# Building a nanobody interface on PIG-T: what the changes at each loop taught

The nanobody discussed here covers a mostly greasy patch of its target, where prolines and aromatic rings lie close to a few acidic residues. The target is the GPI transamidase component PIG-T from Chaetothyriales, possibly just one domain of it. PIG-T belongs to the complex that attaches GPI anchors to proteins. All structures and outcomes below are computed, not measured: each effect comes from comparing how a structure prediction model rated the interfaces.

Target sequence: MAYQFFILWLLWAYCAFANVEKVIFLTPAAEPLPQDASIDNLFLTRLSEQYPSVRTRINASFPSTVSPKGTESWFLLEHLRPGRRYELRICWLATQPTSFWLYSHTVDHTFETPALLTSLSAYASARHAQLGSEDSQSLLLRKAKARPSDIESTLLFLQVFAAADYFSLNQTLMKIVPPVAVDVILDPYVFNILPKSLAPTGLYLVVIATGAWFLSGWISRLLARPVVQQVQLRADKTD

Starting binder sequence: QVQLQESGGGLVQAGGSLRLSCAASGNTDKIYSRGWYRQAPGKEREFVAAINPGGGTEYADSVKGRFTISRDNAKNTVYLQMNSLKPEDTAVYYCASRGTGYWGQGTQVTVSS

Structure prediction before any mutation:
């Protein structure tokens, strides 16, 4: 009992120290890619049910009339199951106040929408320039060898806006926003009702509630029966 | 689009008090940082005070202890209570939001000796 309450307290306290922004989406029907394009050439950070979390750094900027939500970053969500609901969370420390906006987009919608395609292309180009030449070359070689017959039809793009939202006496921090350390977490839903990460807690609560109900009933029955029986037996003996 | 409107400036005698207000309008779905800067004639704009989304505050050394920044989230308005005003505090006071992303028009504060 005390050990379990202490663990629950620790989990609650941990959540209170992190800021979270999230989006919930339902995965659409599987779609083939519109062209022979390989999404691998974008060098995007990937998440899937098999690899559901990543710790990374993303760029942020102060808002402007050109970029009112700050700097855009893009992620790839792959191997999603059609018809399944997912929650995508970004967690970051309160020590670097940042505003985030999260949007999921289908591959078709992204390629058909010029603003999204331009943003994705700009992000991918900047990221390619920052990658090591060896990593870039090996990815290009794998793309050149890959035949486009195994296109992943359960892909979604995640567009993340990050806008710095702080004042500091340090003038350098007001001019140059340092990259924000984030945890990006993909959490699939169970039965499209409850995030998978909460399922063990829900089951634990049901078990405890059921156990308490049965224990209360058994204690009530045991206490009532022995007291009544002992009183009756004593009366008979004293005659 | 966020627009900031300052109010509450004016003329006051040294040692007096004023309360500046910065109301934000537009489509805002989050609580954002808000701050005050000031600019005296012939000088560069300088930081005065700020309040971040979690409620933490920052003050320039020249105003610490005399100025207090506060926020009313229901009205989306930030206040700067300025006490024990000195002639050196004479300036145009500007409200900024989301760091230095958005600025108001400014309000004049004049402290007479």
């Amino acid at each position: 009992m005390a050990y379990q309450f202490f663990i629950l307290w620790l989990l609650w306290a941990y959540c209170a120290f992190a800021n979270v922004e999230k989006v919930i989406f339902l995965t659409p029907a599987a779609e083939p890619l519109p062209q022979d394009a390989s999404i691998d050439n974008l060098f995007l950070t990937r998440l899937s049910e098999q690899y559901p979390s990543v710790r990374t750094r993303i760029n942020a900027s102060f808002p402007s009339t050109v970029s009112p939500k700050g700097t855009e970053s893009w992620f790839l969500l792959e191997h999603l199951r059609p018809g399944r609901r997912y929650e995508l969370r970004i967690c970051w420390l309160a020590t670097q106040p940042t505003s985030f906006w999260l949007y999921s987009h289908t591959v078709d919608h992204t390629f058909e929408t010029p603003a999204l395609l331009t943003s994705l292309s700009a992000y991918a180009s900047a990221r390619h320039a920052q990658l090591g030449s060896e990593d870039s070359q090996s990815l290009l070689l794998r793309k050149a060898k890959a035949r486009p017959s195994d296109i992943e039809s359960t892909l979604l793009f995640l567009q993340v806006f990050a806008a710095a939202d702080y004042f500091s006496l340090n003038q350098t921090l007001m001019k140059i926003v340092p990259p924000v350390a984030v945890d990006v977490i993909l959490d699939p839903y169970v039965f499209n009702i409850l995030p998978k990460s909460l399922a063990p807690t829900g089951l634990y609560l049901v078990v405890i509630a059921t156990g308490a109900w049965f224990l209360s009933g058994w204690i009530s029955r045991l206490l009532a029966r022995p007291v009544v029986q002992q009183v009756q037996l004593r009366a008979d003996k004293t005659d | 689009q966020v627009q900031l409107q300052e109010s509450g400036g004016g003329l006051v005698q040294a040692g007096g008090s004023l309360r500046l207000s910065c109301a934000a309008s537009g489509n805002t779905d989050k609580i954002y940082s808000r701050g005050w800067y000031r600019q005296a004639p012939g000088k560069e704009r300088e930081f005065v005070a700020a309040i971040n989304p979690g409620g933490g505050t920052e003050y320039a050394d020249s105003v610490k202890g005399r100025f207090t920044i506060s926020r009313d989230n229901a009205k989306n308005t930030v206040y700067l209570q300025m006490n024990s005003l000195k002639p050196e505090d004479t300036a145009v006071y500007y409200c900024a939001s989301r760091g230095t992303g958005y600025w108001g028009q400014g309000t004049q504060v004049t402290v007479s000796s």

Numbering runs sequentially along each chain, so it won't match the usual antibody schemes. In the starting model, the binder's Lys30 (CDR1) formed a salt bridge with target Glu21 and a hydrogen bond to the backbone of target Phe100. Ser33 (CDR1) hydrogen-bonded to target Asp165 and also touched target Phe167. Framework residues Tyr37 and Phe47, along with Ala50 and Ala96, surrounded that same Phe167. In CDR3, Arg98 lay against target Pro63 and Trp101, and Tyr102 also met Pro63. Each design below was built on the running best at that point.

## CDR1 over Asp165 and Phe167

The first design carried p.Tyr32Phe. Tyr32 sits in CDR1, and its ring rested on target Asp165. The mutation keeps the ring and removes the hydroxyl. Predicted effect on target engagement: reduced relative to the running best, so the start stayed in place. Phe32 still rested on Asp165, but elsewhere Ala96 lost Phe167, and both Arg98 and Tyr102 lost Pro63. Arg98 picked up target Phe62, Asp165 and Tyr166 instead. A likely reason is that a purely nonpolar ring suits an acidic neighbor less well than tyrosine does.

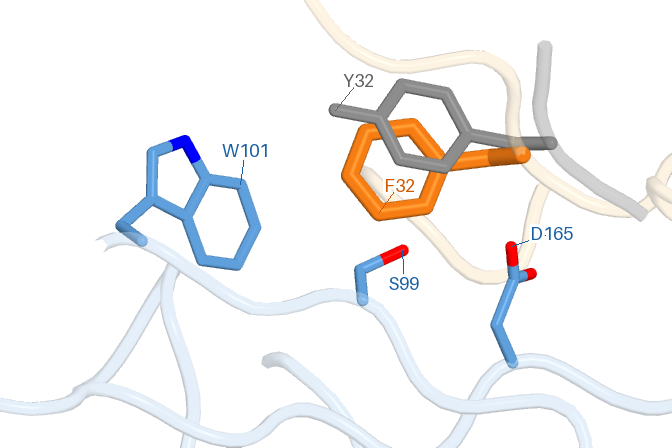
Close-up of p.Tyr32Phe, with the old side chain in gray, the new one in orange and target residues Ser99, Trp101 and Asp165 in blue. In every panel, a dashed line is a polar contact in that particular model; the text counts only contacts that most of the models share.

Next came p.Asp29Asn/p.Gly35Ser, also in CDR1. Asp29 had no steady contact with the target, and Gly35 only grazed target Phe167. For this variant, the interface with the target was predicted to bind far worse, and the start was kept. The model did not settle on a reliable placement, so there are no new contacts to read. Asparagine removes a negative charge and serine adds bulk where glycine had none. Either could matter, and the pair can't tell us which.

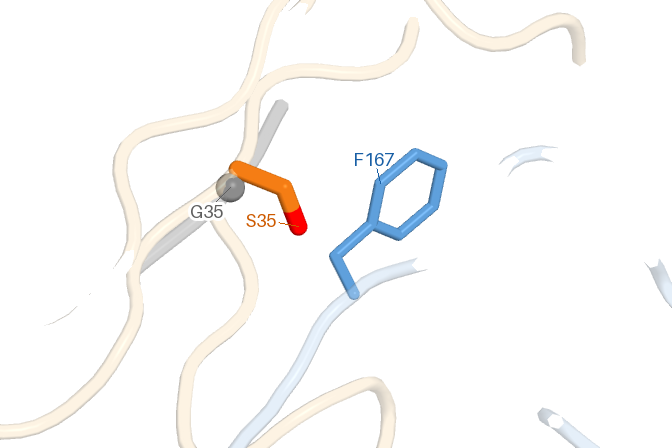
Close-up of p.Gly35Ser beside target Phe167.

The third design was p.Arg34Ser. Arg34 is in CDR1 too, and for all its length it made only marginal contact with target Phe167. The p.Arg34Ser variant probably binds more strongly, according to the model, and it became the new running best. Ser34 itself touched Phe167 no more than the arginine had. The differences were in its neighbors: the backbones of Lys30 and Tyr32 gained hydrogen bonds to target Ser99 and Asp165, and Ser33 reached target Tyr166. In exchange, Tyr32 no longer packed against Asp165, Phe47 lost Phe167 and Arg98 lost Pro63. With contacts both won and lost, the model gives no clear reason for the gain.

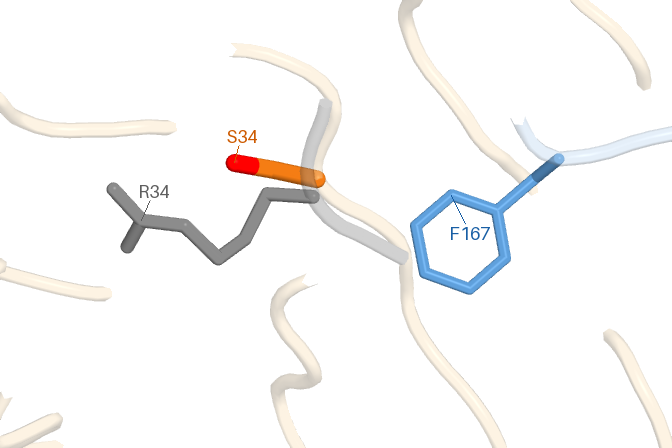
Close-up of p.Arg34Ser beside target Phe167.

## CDR3 beside Pro63 and Asp165

The work then moved to CDR3 with p.Gly101Leu, on the Ser34 background. Gly101 had no steady contact with the target, and leucine gives that position a sizable nonpolar side chain. This binder was predicted to match the running best in binding the target, so the mutation was not carried forward. Leu101 did land on target Pro63, Ser64 and Thr65, and Ser33, Glu58 and Arg98 each gained a hydrogen bond to the target's backbone. The backbone hydrogen bonds from Lys30 and Tyr32 disappeared, however, as did a contact between Asn52 and Tyr166. The new greasy contact may simply have been offset by those losses.

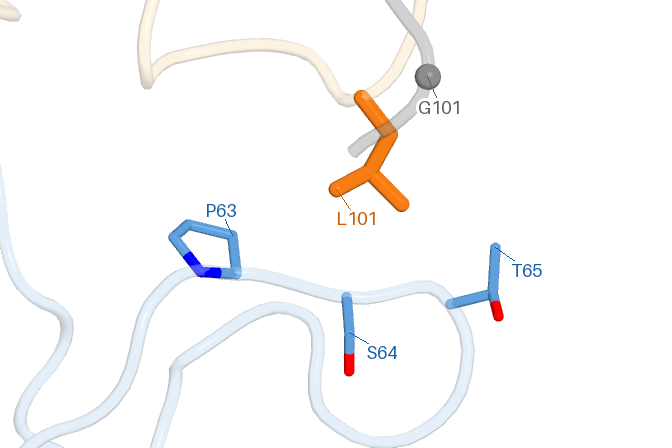
Close-up of p.Gly101Leu with target residues Pro63, Ser64 and Thr65.

The same leucine was then paired with a second CDR3 change: p.Arg98Ala/p.Gly101Leu. In the running best, Arg98 reached target Phe62, Asp165, Tyr166 and Phe167, while Gly101 still touched nothing steadily. The p.Arg98Ala/p.Gly101Leu variant: drop, with the target predicted to be bound far worse. No dependable placement came out of the model. Leucine alone had been roughly neutral on this background, which points suspicion at the alanine, though this design on its own can't separate the two.

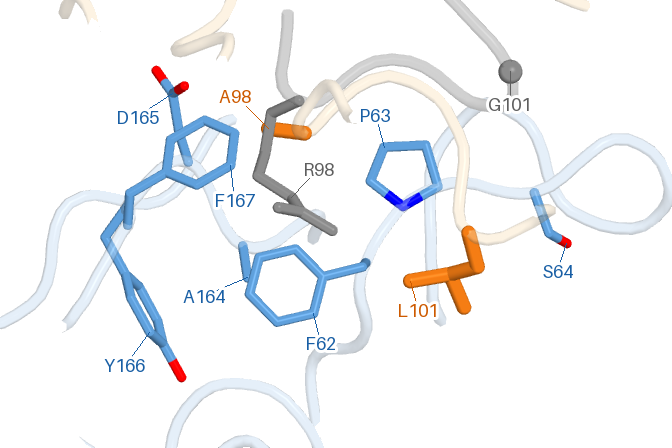
Close-up of p.Arg98Ala/p.Gly101Leu with target residues Phe62, Pro63, Ser64, Ala164, Asp165, Tyr166 and Phe167.

The following design carried p.Arg98Ala by itself, removing the same four contacts. Predicted effect on target engagement: strongly reduced relative to the running best, which remained unchanged. Once more the model could not place the binder reliably. Here the alanine was isolated, so its loss alone was enough to produce the drop. The likely reason is that a short, uncharged side chain can't replace a long, positive one that sat beside acidic Asp165 and several aromatic rings.

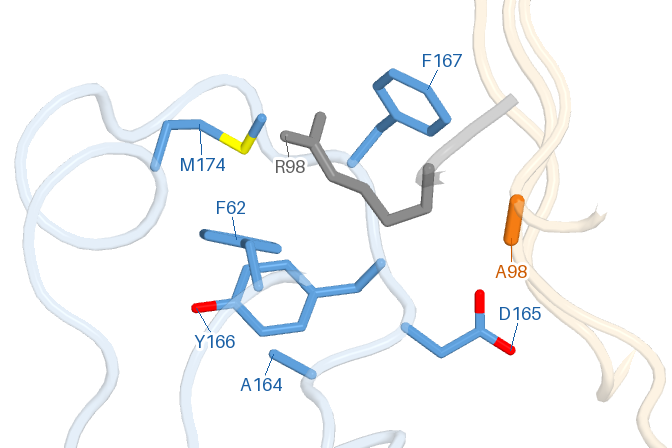
Close-up of p.Arg98Ala laid onto the earlier design's pose, with target residues Phe62, Ala164, Asp165, Tyr166, Phe167 and Met174.

## CDR1 and the tip of CDR3

Back in CDR1, the next design combined p.Tyr32Phe/p.Ser33Asp. At this stage Tyr32 met target Asp165 through a backbone hydrogen bond. Ser33 made hydrogen bonds to Asp165 with both its backbone and its side chain, and packed against Asp165, Tyr166 and Phe167. For this variant, the interface was predicted to bind far worse, and the running best held. There was no trustworthy placement to inspect. One plausible cause is repulsion, since Asp33 puts a negative charge next to the target's own negative Asp165. Phe32 may have contributed as well, and the pair doesn't divide the blame.

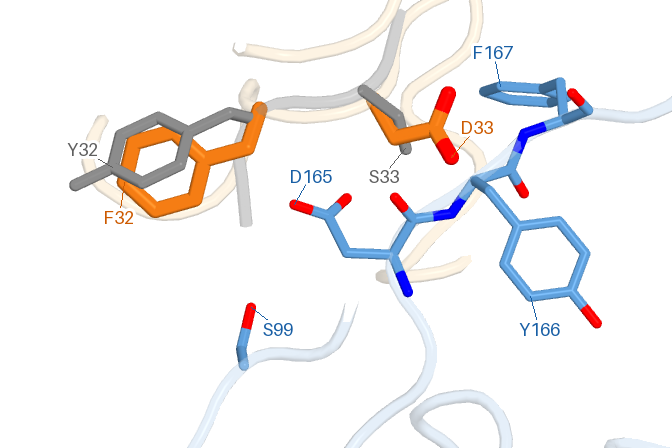
Close-up of p.Tyr32Phe/p.Ser33Asp laid onto the earlier design's pose, with target residues Ser99, Asp165, Tyr166 and Phe167.

Then came p.Ser34Lys/p.Gly101Leu, joining a CDR1 change to the CDR3 leucine seen before. Ser34 barely met target Phe167, and Gly101 had no steady contact. The p.Ser34Lys/p.Gly101Leu variant probably binds more strongly, by the model's estimate, and it became the new running best. The whole binder shifted on the target. Leu101 packed against Pro63 and Ser64, while Lys34 still only brushed Phe167. Tyr32 regained its packing on Asp165, and Phe47 regained Phe167. The backbone hydrogen bonds from Lys30 to Ser99 and from Tyr32 to Asp165 were lost. Leucine against proline is a sensible nonpolar match, but leucine alone had made no difference on this background, so the gain belongs to the pair.

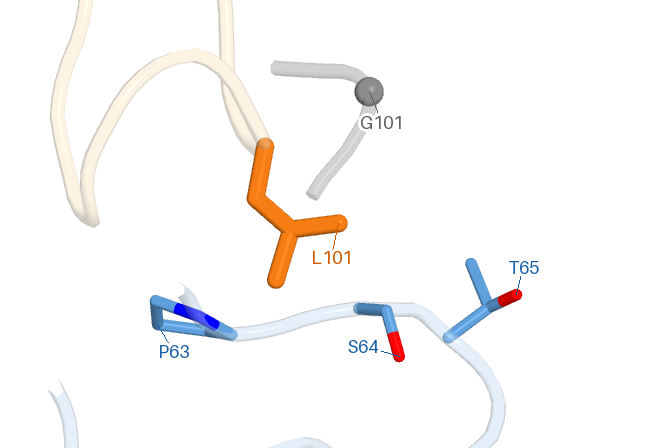
Close-up of p.Gly101Leu from the paired design, with target residues Pro63, Ser64 and Thr65.

The next mutations were p.Ile31Pro/p.Tyr32Phe. Ile31 made slight contact with target Asp165, and Tyr32 packed against the same residue. This binder was predicted to underperform the running best in binding the target, and it was set aside. Pro31 kept the slight contact, and Phe32 spread over Ser99, Trp101 and Asp165, while Glu58 in CDR2 lost target Leu169. So the new ring touched more of the target without a predicted benefit. As in the first design, losing the tyrosine's polar hydroxyl beside Asp165 may be part of the reason, but the proline can't be ruled out.

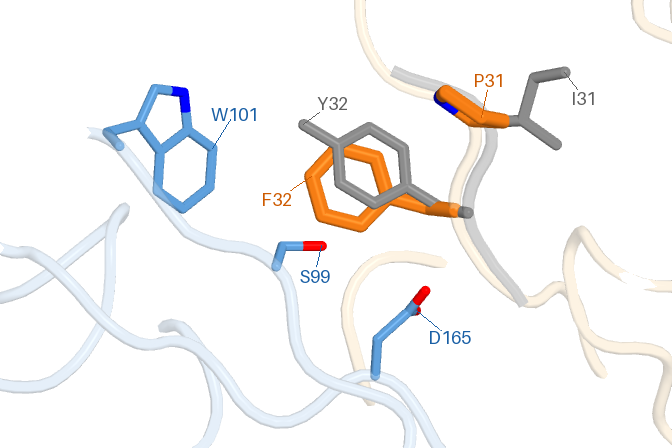
Close-up of p.Ile31Pro/p.Tyr32Phe with target residues Ser99, Trp101 and Asp165.

## CDR2, Gly35 and position 101

CDR2 entered with p.Asn52Gln/p.Leu101Tyr. Asn52 lightly touched target Pro97, and Leu101 packed against Pro63 and Ser64. The p.Asn52Gln/p.Leu101Tyr variant: drop, predicted to bind the target far worse. Gln52 settled more firmly on Pro97, but Tyr101 kept only Ser64 and lost Pro63. A bulkier, more polar side chain may suit the proline less well than leucine, though the glutamine changed at the same time.

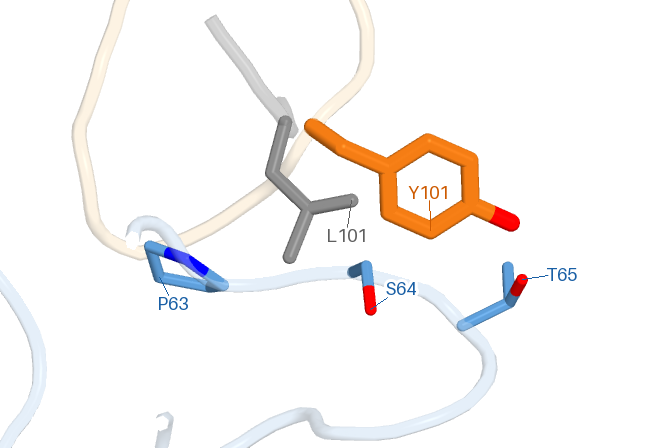
Close-up of p.Leu101Tyr with target residues Pro63, Ser64 and Thr65.

A subtler swap at the same CDR3 position came with a larger one in CDR1: p.Gly35Ile/p.Leu101Ile. Gly35 just grazed target Phe167, and Leu101 had its contacts with Pro63 and Ser64. Predicted effect on target engagement: strongly reduced relative to the running best, which was kept. Ile101 held Pro63 and Ser64 and added Thr65, and Ile35 now packed on Phe167. Asn52, Pro53 and Glu58 gained contacts too. Against that, Asp29 lost a hydrogen bond to target Trp101, and Ser33 lost both its side-chain hydrogen bond to the backbone of Asp165 and its packing on Phe167. Bulk at Gly35 may have crowded out Ser33, but the two changes were not tested apart.

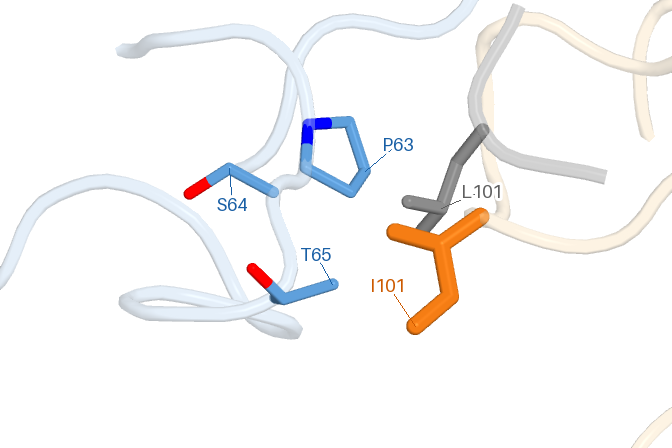
Close-up of p.Leu101Ile with target residues Pro63, Ser64 and Thr65.

## Ser33 and CDR3 along Pro63 to Pro68

The next design was p.Ser33Phe/p.Arg98Asn. Ser33 hydrogen-bonded to Asp165 through its backbone and to Asp165's backbone through its side chain, and it packed against Asp165 and Phe167. Arg98 now lay on Pro63 and hydrogen-bonded to the backbone of target Pro68. For this variant, the interface was predicted to bind far worse, and nothing was carried forward. The model gave no reliable placement. Phenylalanine is large and can't form the side-chain hydrogen bond that serine did, and asparagine is shorter than arginine and uncharged. Either loss could be behind the result.

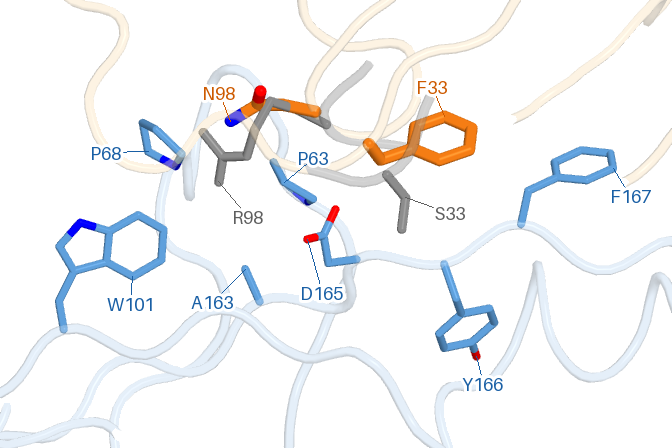
Close-up of p.Ser33Phe/p.Arg98Asn with target residues Pro63, Pro68, Trp101, Ala163, Asp165, Tyr166 and Phe167.

The mutation p.Arg98Tyr tested the arginine position alone, with the same contacts to Pro63 and Pro68 at stake. Tyrosine offers size and an aromatic ring but no positive charge. The p.Arg98Tyr variant probably binds much less strongly, in the model's view, and the running best stayed. Again no firm placement emerged. Since a large side chain did not rescue the position, arginine's charge and reach together look like the feature that matters.

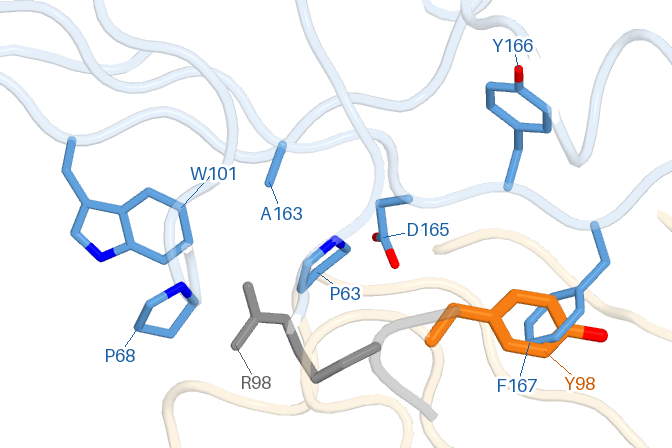
Close-up of p.Arg98Tyr laid onto the earlier design's pose, with target residues Pro63, Pro68, Trp101, Ala163, Asp165, Tyr166 and Phe167.

Two residues along, p.Thr100Val exchanged a hydroxyl for a methyl group at nearly the same size. Thr100 had only a faint contact with target Phe167. This binder was predicted to underperform the running best by a wide margin, and it was dropped. Val100 lost even the faint contact. That is too little to explain so large a drop. The missing hydroxyl is the obvious suspect, but its role isn't visible in the contacts.

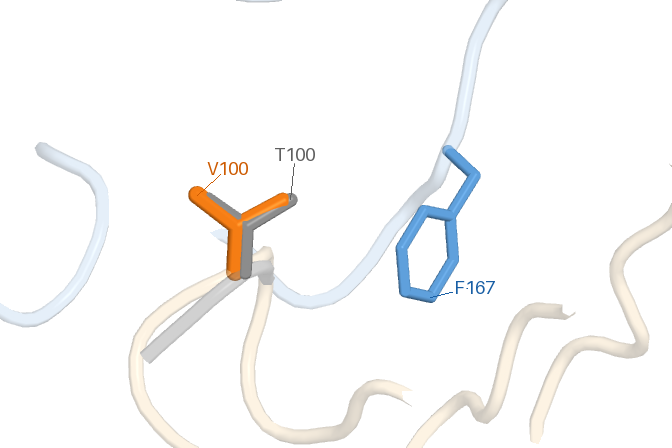
Close-up of p.Thr100Val beside target Phe167.

Then p.Leu101Arg placed a long, positive side chain where Leu101 had packed against Pro63 and Ser64. The p.Leu101Arg variant: drop, predicted to bind the target worse. Arg101 held on to Pro63 but lost Ser64. A charged group is probably a poorer partner than leucine for this nonpolar spot.

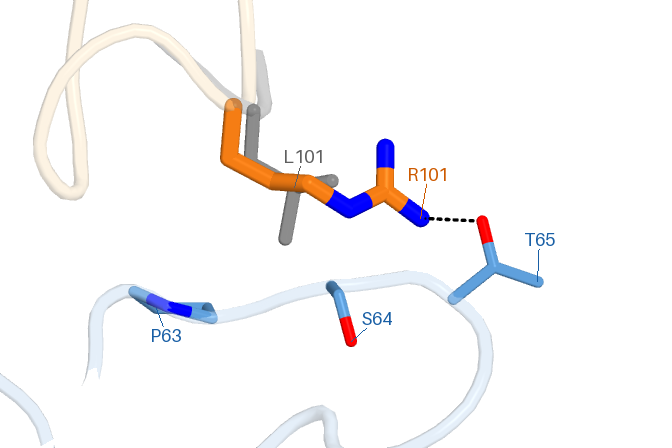
Close-up of p.Leu101Arg with target residues Pro63, Ser64 and Thr65.

The opposite charge followed, with p.Leu101Glu at the same position and the same two contacts at stake. Predicted effect on target engagement: strongly reduced relative to the running best, which stayed as it was. Glu101 kept Ser64 and formed hydrogen bonds to both the backbone and the side chain of Thr65, but it gave up Pro63. Around it, Arg98 moved from Pro63 to Phe62 and Asp165, Pro53 gained Asp165, Tyr32 lost Asp165 and Phe47 lost Phe167. New hydrogen bonds apparently did not make up for replacing a nonpolar side chain with a charged one and disturbing its neighbors.

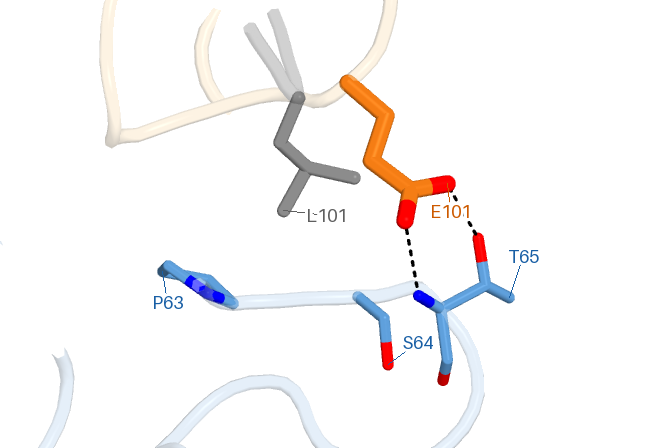
Close-up of p.Leu101Glu with target residues Pro63, Ser64 and Thr65.

## The final design

The overall best was the design that introduced p.Ser34Lys/p.Gly101Leu. Compared with the start, it differs at just two positions: Arg34 became lysine, by way of serine, and Gly101 became leucine. It was predicted to bind far better than the start, with moderate confidence in the modelled interface.

Final binder sequence: QVQLQESGGGLVQAGGSLRLSCAASGNTDKIYSKGWYRQAPGKEREFVAAINPGGGTEYADSVKGRFTISRDNAKNTVYLQMNSLKPEDTAVYYCASRGTLYWGQGTQVTVSS

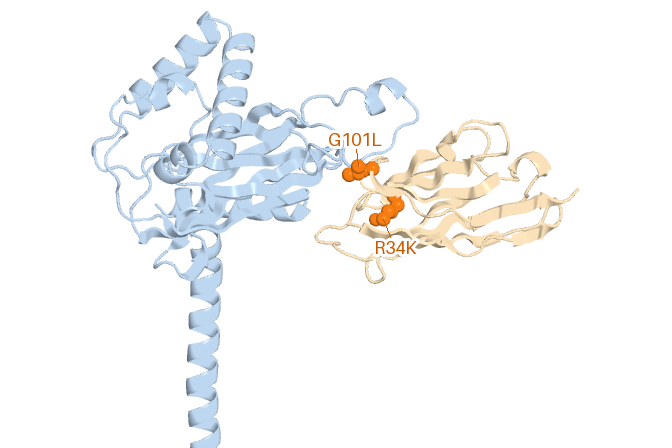
The whole final complex, with the target in pale blue, the binder in pale orange and the side chains that differ from the start as orange spheres.

## What this target wants from a binder

The predictions favor a long, positively charged side chain at position 98. Alanine and tyrosine each failed there alone, and asparagine failed as part of a pair. At 101, they favor leucine against Pro63 and Ser64. Arginine and glutamate were both predicted to be worse, glutamate by more, while tyrosine and isoleucine fared badly only in pairs, so their verdict is less certain. Leucine's own benefit also depends on context, because it was neutral when added alone.

Around Asp165, the predictions favor tyrosine at 32 and a small, polar serine at 33. The case for serine is softer, since aspartate and phenylalanine were tried only alongside other mutations. Glycine at 35 is worth keeping for the same guarded reason, and threonine at 100 is worth keeping even though the contacts don't show why. Position 34 remains open: serine improved on arginine, yet lysine arrived with the next improvement, so no simple rule about charge fits.

Lys30, which pairs with Glu21, and the Tyr37 and Phe47 rings near Phe167 were never varied, but their modelled contacts make them sensible to preserve. The main things to avoid are losing the positive charge at 98, placing a charge at 101, and adding a negative charge beside Asp165, though that last point rests on one paired design.